The starting design was a 113-residue nanobody, modelled against the helices of a four helix bundle protein from Robertkochia marina.

Target sequence: MMMTSRISYPQGNRRAQDLPVYKKAVEIFSMSRELVRLATADKNLLDMSLSRERLDRISSSLLSSSIGLAPSIAMVEGSPDPLMRIKSLRFLQQETGKLQRYCEQIDSRLGHSKTFVKRLQNEIVQFRKLQSHWVGRLRELN

Starting nanobody: DVQLQASGGGSVQAGGSLRLSCVASQNIPPDSSLGWYRQVPGSQRERVALIILDLTVYAGSVEGRFTISRDNAKNSIYLQMNNLKPEDSAVYYCRASDIGIYWGQGTQVTVSS

This is the structural model for those sequences.
């Protein structure tokens, strides 16, 4: 049975940027940006997305998914609308899954820097744990 | 803009050690990427070592011999280079990467047989 209760969040003075899950999202973005720069020889997002090279296009997708994590957390924290919070949380979970899949695709194509990719994969695992803890705390306030 | 000042290069015999230093003109956040690259004339710059947060990454040719480290209080990174080989001879550059990419001026390392 799906839980459908609405939760009131008392964080009027609390900022999303102070949450451990938000800080990890920013770190994942920073690591994704650097991995992409290594993988594409410092191409920008437009050049990657228009590239004929598969690694460049996968890299563009990874970076795009990583950019969306922290804003989605801020939307969940800041929105008074329970439906918007649910949609933002679902989007966050979907983008996190995409990141993991893109890392696997880059890992298979990048002969060097596999240590970097595996570390990023581990950070995404830790992000999912922080996400679960954060969501659990939000629901305990009912 | 961030300015990076690299130093510590020089000449050593094979098997010797050197320590490179790079000082940034501004505080560099921990989630910025910092690293060392090297270039032999006529070749592209190659990554030697990278540090971001607590992750370090090395080129295969230097792993086990070189160590990158970071001192956030001094806005500095270091490259400890042990068991140097003639093929390590190059101009070494430090690099910072956040929203932009910033390069220091090079420092020459020369390893003689």
């Amino acid at each position: 049975m799906m839980m459908t209760s609405r939760i009131s969040y008392p964080q009027g003075n609390r900022r999303a940027q102070d949450l451990p899950v938000y800080k990890k999202a920013v770190e994942i973005f920073s690591m994704s940006r650097e991995l992409v720069r290594l993988a594409t020889a410092d191409k920008n997002l437009l050049d990657m997305s228009l590239s004929r090279e598969r690694l460049d296009r996968i890299s563009s997708s990874l970076l795009s998914s990583s950019i969306g994590l922290a804003p989605s957390i801020a939307m969940v924290e800041g929105s008074p609308d329970p439906l918007m919070r649910i949609k933002s949380l679902r989007f966050l979970q979907q983008e996190t899954g995409k990141l993991q899949r893109y890392c696997e695709q880059i890992d298979s194509r990048l002969g060097h820097s596999k240590t970097f990719v595996k570390r990023l994969q581990n950070e995404i695992v830790q992000f999912r744990k922080l996400q679960s803890h954060w969501v659990g705390r939000l629901r305990e306030l009912n | 803009d961030v300015q990076l000042q690299a130093s510590g290069g020089g000449s050593v015999q094979a098997g010797g050690s050197l320590r490179l230093s790079c000082v940034a003109s501004q505080n560099i956040p921990p989630d910025s990427s910092l690293g060392w690259y090297r270039q032999v004339p006529g070749s592209q710059r190659e990554r030697v070592a990278l540090i971001i947060l607590d992750l370090t990454v090395y080129a295969g040719s230097v792993e086990g011999r070189f160590t990158i480290s970071r001192d956030n209080a001094k806005n500095s990174i270091y490259l400890q280079m042990n068991n140097l080989k003639p093929e390590d001879s190059a101009v070494y550059y430090c690099r910072a990467s956040d929203i932009g990419i910033y390069w220091g001026q090079g420092t020459q390392v020369t390893v003689s047989s």

All structures and binding effects described here were predicted by computation, and none was measured. Residues are numbered sequentially along each chain, not by an antibody scheme.

The binder's CDR2 supplied a hydrophobic patch: Leu50, Ile52, Leu55 and Val57 gathered around target Phe116, while Ile52 and Leu53 met target Met31. Beside them, binder Asp54 formed a salt bridge with target Arg119. CDR1 and CDR3 made mostly polar contacts, reaching target Ser30, Arg33, Glu34, Arg37 and Asp42. Each candidate was made from the best design so far, called the parent.

Bearing serine in place of Ile52, the first candidate was predicted to bind less strongly. The isoleucine had rested against target Ser30, Met31 and Phe116, and the variant could not be placed reliably. A small polar side chain probably left that largely hydrophobic space unfilled.

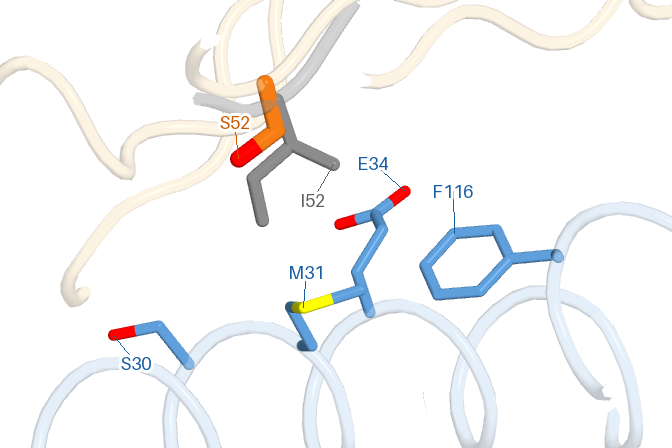
Serine in place of Ile52, overlaid on the parent's pose near target Met31 and Phe116, with the old side chain gray, the new one orange and target residues blue. The close-ups each come from a single predicted structure, whose polar contacts are dashed; the text goes by what most predictions agree on, which may be fewer bonds.

Phenylalanine in place of Leu53 was predicted to enhance affinity. The ring lay against the same target residues, Glu27 and Met31, perhaps covering them more fully. Elsewhere, binder Asp31 gained a backbone hydrogen bond to target Arg33, while target Glu34 gained contact with binder Ile52 and lost its salt bridge to binder Arg95. This candidate became the parent.

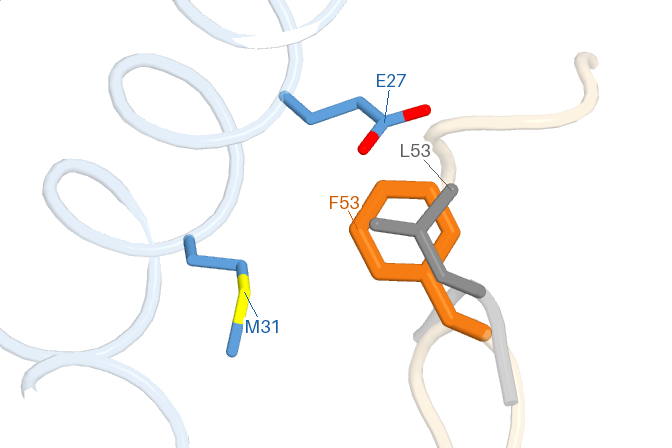
Phenylalanine in place of Leu53, with target Glu27 and Met31.

The variant with phenylalanine in place of Leu55 was modelled as about as good a binder as the parent. The ring kept target Phe116 and Arg119 and added Thr115. Binder Leu50 and Arg95 regained target Glu34, but Ile52 lost it, and binder Val57 came away from Phe116. Gains and losses may have cancelled, and the substitution was not kept.

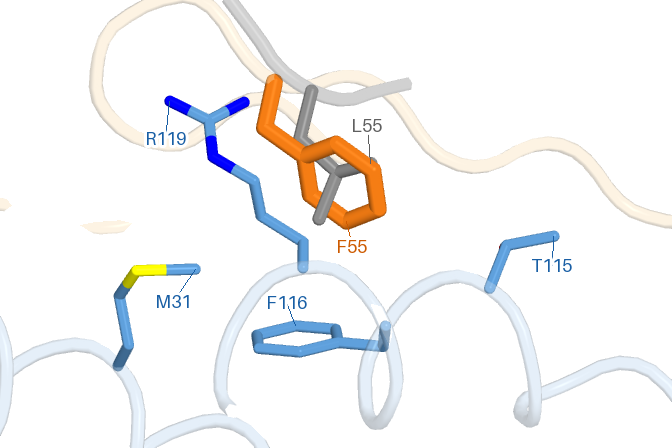
Phenylalanine in place of Leu55, with target Thr115, Phe116 and Arg119.

With serine in place of Pro30, the binder was expected to bind with roughly unchanged strength. Neither residue made steady contact with the target from this CDR1 position, and the proline stayed.

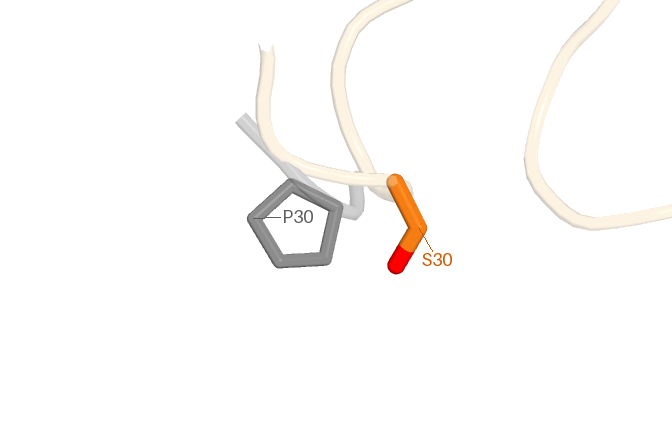
Serine in place of Pro30, with no target residue close enough to draw.

Alanine in place of Val57, together with serine in place of Asp98, was predicted to reduce affinity greatly. The valine had touched target Phe116, and the aspartate in CDR3 had made backbone hydrogen bonds to target Arg33 and Arg37. No dependable pose emerged. Lost hydrophobic contact, an altered loop or both could have been responsible.

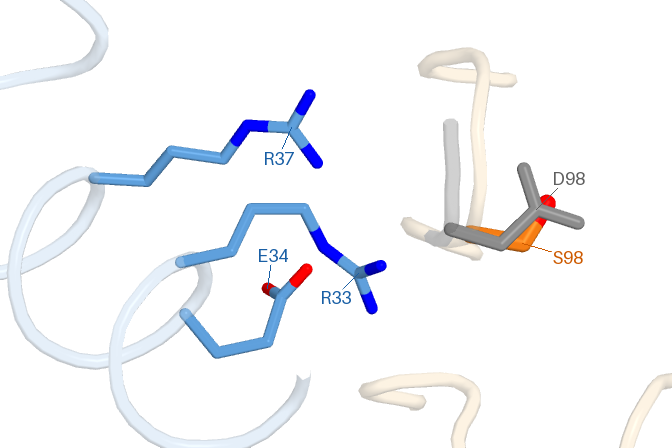
Serine in place of Asp98, overlaid on the parent's pose near target Arg33 and Arg37.

The candidate with arginine in place of Ser97 and aspartate in place of Ile99 was a far worse predicted binder. In CDR3, Ser97 had hydrogen-bonded to target Glu34 and Arg37, and Ile99 had made a backbone hydrogen bond to Arg37. The new charges looked complementary to those partners, yet the pose became uncertain. Arginine may have crowded the site, or aspartate may have unsettled the loop.

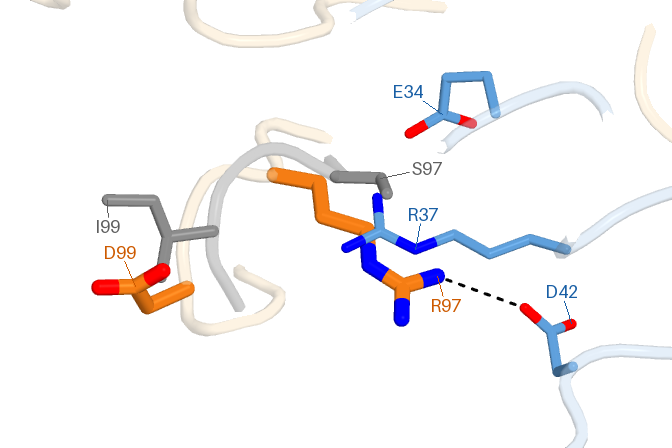
Arginine and aspartate in place of Ser97 and Ile99, with target Glu34, Arg37 and Asp42.

Carrying threonine in place of Ile101, the binder was computed to bind far less strongly. This CDR3 isoleucine had leaned on target Arg37 and Asp42, and the variant found no reliable placement. Even beside charged residues, nonpolar bulk apparently mattered.

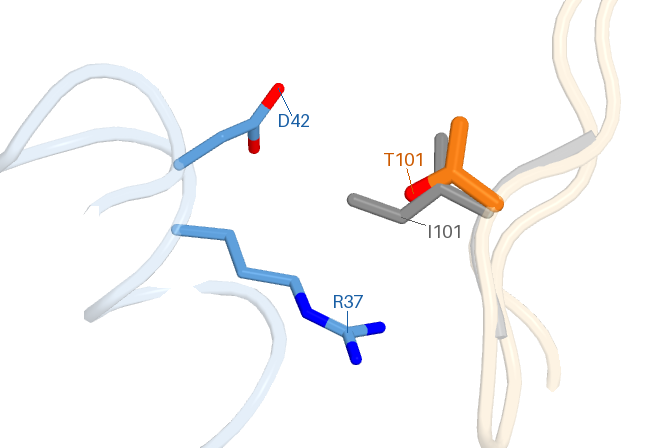
Threonine in place of Ile101, overlaid on the parent's pose near target Arg37 and Asp42.

Valine in place of Asp98 was predicted to reduce affinity sharply. The parent's bonds from here to target Arg33 and Arg37 involved backbone, so the contacts alone did not explain why the pose became uncertain. Aspartate tolerates turn conformations that β-branched valine disfavors, which suggested an effect on loop shape.

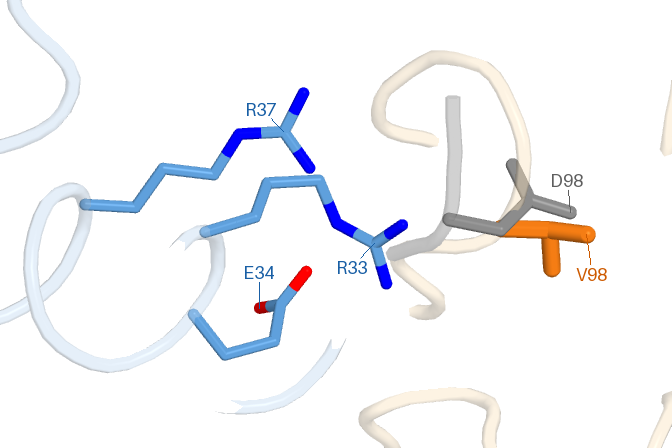
Valine in place of Asp98, overlaid on the parent's pose near target Arg33 and Arg37.

The variant with asparagine in place of Ser33 was modelled as a much poorer binder. The CDR1 serine had sat against target Glu34 and hydrogen-bonded to it. Asparagine can also donate hydrogen bonds, but it gave no settled pose, possibly because it needed more room.

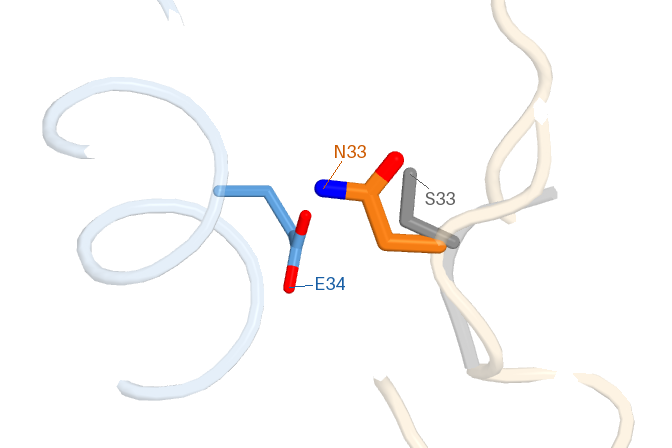
Asparagine in place of Ser33, overlaid on the parent's pose near target Glu34.

With leucine in place of Ile99 and proline in place of Ile101, predicted binding was far weaker. Both isoleucines had engaged target Arg37, and Ile101 also met target Asp42. The variant had no trustworthy pose. Proline restricts the backbone and may have distorted CDR3, although its effect was not separated from leucine's.

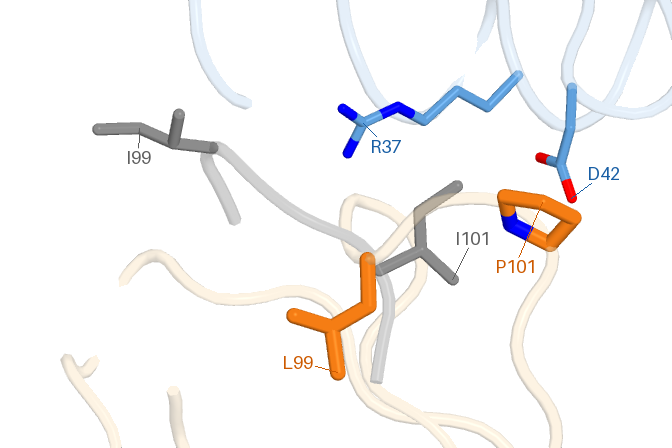
Leucine and proline in place of Ile99 and Ile101, overlaid on the parent's pose near target Arg37 and Asp42.

Serine in place of Leu50, with glutamine in place of Leu55, was predicted to lower affinity greatly. Both leucines had pressed against target Phe116, and Leu55 also against target Arg119. Two polar replacements probably removed much of the ring's hydrophobic cover, though the complex was too uncertain to show this.

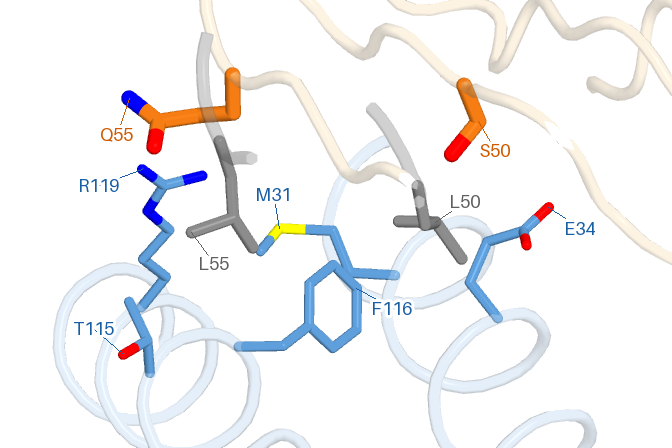
Serine and glutamine in place of Leu50 and Leu55, with target Glu34, Phe116 and Arg119.

The candidate with histidine in place of Asp31 was computed to be a far worse binder. The CDR1 aspartate had made a hydrogen bond to target Ser30 and a backbone one to target Arg33. Histidine yielded no clear pose, and its bulkier, mostly neutral ring may have suited that spot less than a small acid did.

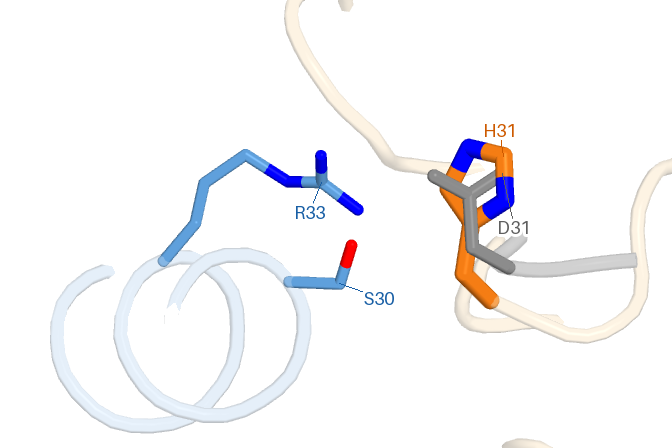
Histidine in place of Asp31, overlaid on the parent's pose near target Ser30 and Arg33.

Bearing phenylalanine in place of Ser33, the binder was expected to bind much less strongly. The hydroxyl suited to target Glu34 was gone, and no reliable pose remained. As with asparagine, crowding was a plausible cause.

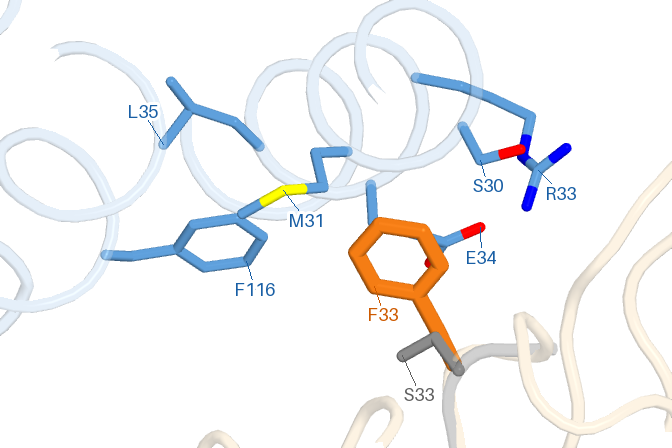
Phenylalanine in place of Ser33, overlaid on the parent's pose near target Met31, Glu34 and Phe116.

Leucine in place of Val57, together with asparagine in place of Asp98, was predicted to enhance affinity. Leu57 still touched target Phe116, and Asn98 kept the backbone bonds to target Arg33 and Arg37, so the contacts did not explain the gain. Leucine may have fitted more snugly while asparagine, shaped like aspartate, preserved the loop. Neither could be credited alone, and both passed into the new parent.

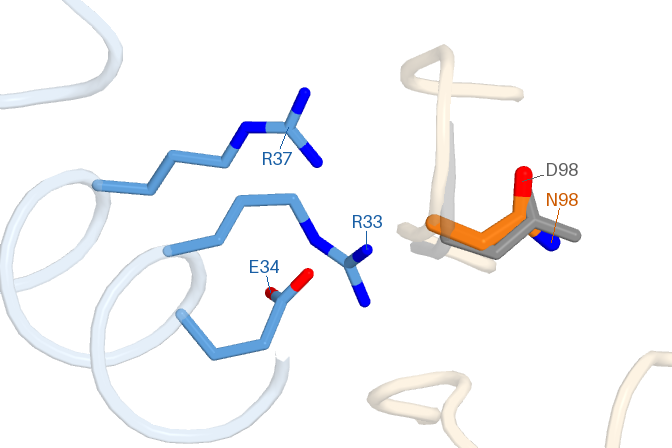
Asparagine in place of Asp98, with target Arg33, Glu34 and Arg37.

Tried again on this parent, phenylalanine in place of Leu55 gave a far better predicted binder. Here the leucine had touched only target Phe116, whereas the ring also reached Thr115 and Arg119. Binder Leu50 regained Phe116 and binder Arg95 its salt bridge to target Glu34, while binder Asp31 and Ile52 let go of target Arg33 and Glu34, respectively. Unlike valine earlier, Leu57 stayed against Phe116, which may explain why the same substitution fared differently. This candidate became the parent.

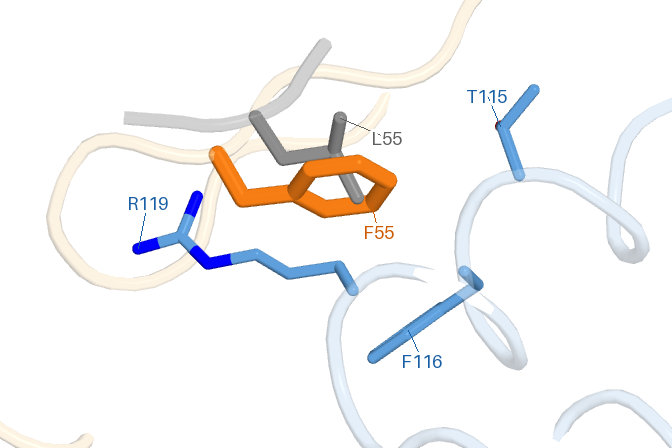
Phenylalanine in place of Leu55, with target Thr115, Phe116 and Arg119.

With lysine in place of Asp31, the binder was modelled as binding far less strongly. The hydrogen bond to target Ser30 vanished, and lysine only grazed target Glu27. CDR2 contacts shifted too: Ile52 left target Ser30 and Met31 and, along with Phe53, met target Phe116, which Leu50 lost. A long, positive side chain near target Arg33 may have displaced the binder.

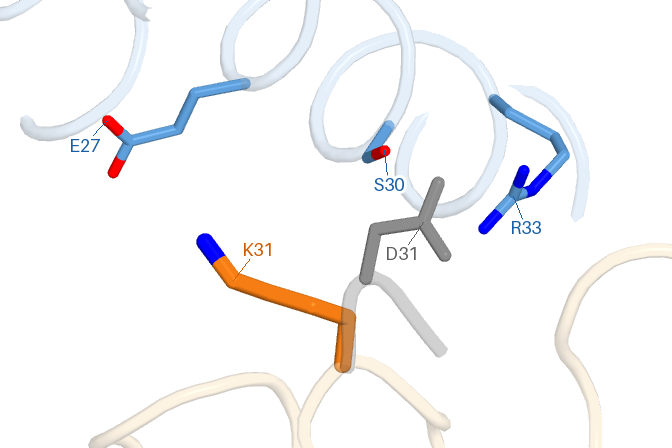
Lysine in place of Asp31, with target Glu27, Ser30 and Arg33.

Tyrosine in place of Phe53, with leucine in place of Asp54, was predicted to reduce affinity greatly. Phe53 had covered target Glu27, Ser30 and Met31, and Asp54 had paired with target Arg119. The variant could not be positioned reliably. Leucine cannot form that salt bridge, but tyrosine's added hydroxyl may also have contributed.

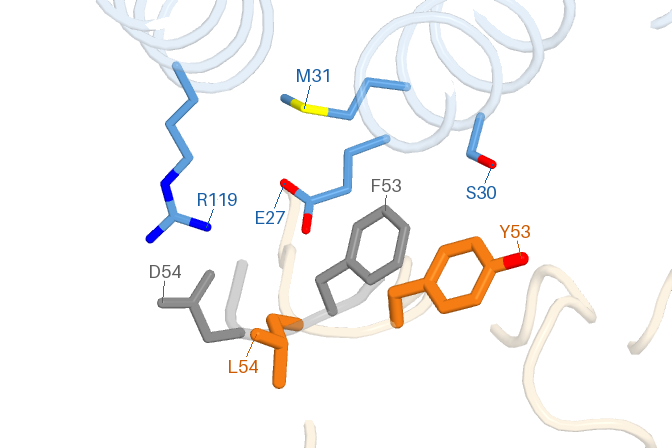
Tyrosine and leucine in place of Phe53 and Asp54, with target Glu27, Met31 and Arg119.

The candidate with leucine in place of Ser33 and threonine in place of Asp54 was a far worse predicted binder. It gave up both the serine that bonded to target Glu34 and the charge that paired with target Arg119, and its pose was uncertain. Either loss might have sufficed.

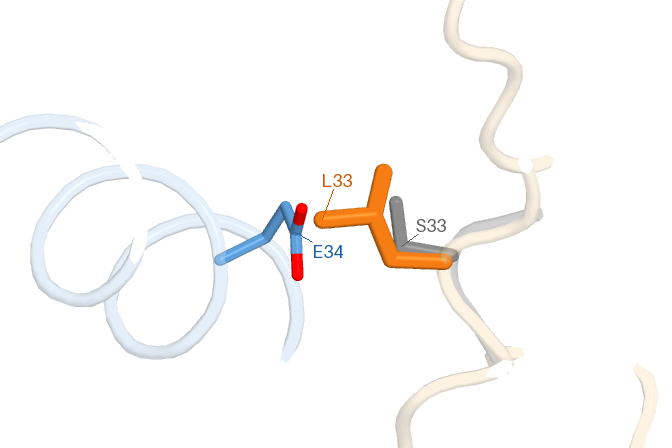
Leucine in place of Ser33, overlaid on the parent's pose near target Glu34.

The best design overall carried Phe53, Phe55, Leu57 and Asn98. Its interface was modelled with confidence, and it was predicted to bind far better than the starting nanobody.

Final nanobody: DVQLQASGGGSVQAGGSLRLSCVASQNIPPDSSLGWYRQVPGSQRERVALIIFDFTLYAGSVEGRFTISRDNAKNSIYLQMNNLKPEDSAVYYCRASNIGIYWGQGTQVTVSS

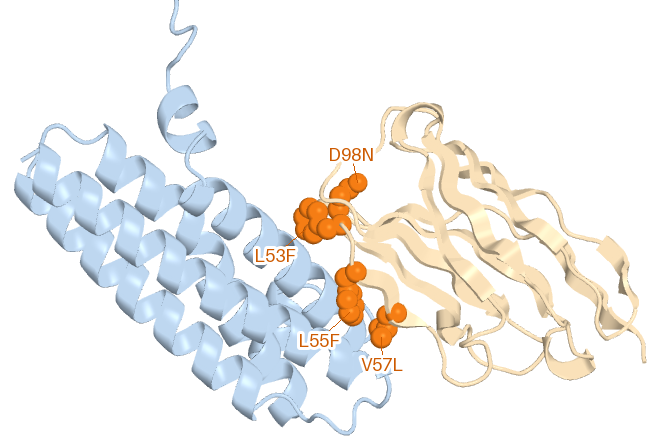
The whole final complex, with the target pale blue, the binder pale orange and side chains that differ from the start as orange spheres.

Against this target, the predictions favored a full hydrophobic CDR2 surface over target Met31 and Phe116: aliphatic side chains at binder positions 50, 52 and 57, and phenylalanine at 53 and 55, the latter helping only alongside Leu57 and Asn98. Around that patch they favored keeping binder Asp31 for target Ser30, small serines at 33 and 97 for target Glu34, and the salt bridges from binder Asp54 and Arg95. Along target Arg37, they favored asparagine or aspartate at binder position 98 and isoleucines at 99 and 101, although positions 50, 54, 57, 97 and 99 were changed only in pairs, and 95 never. They disfavored smaller or polar residues at the packing positions, extra bulk at 33, histidine or lysine at 31, and substitutions likely to reshape CDR3.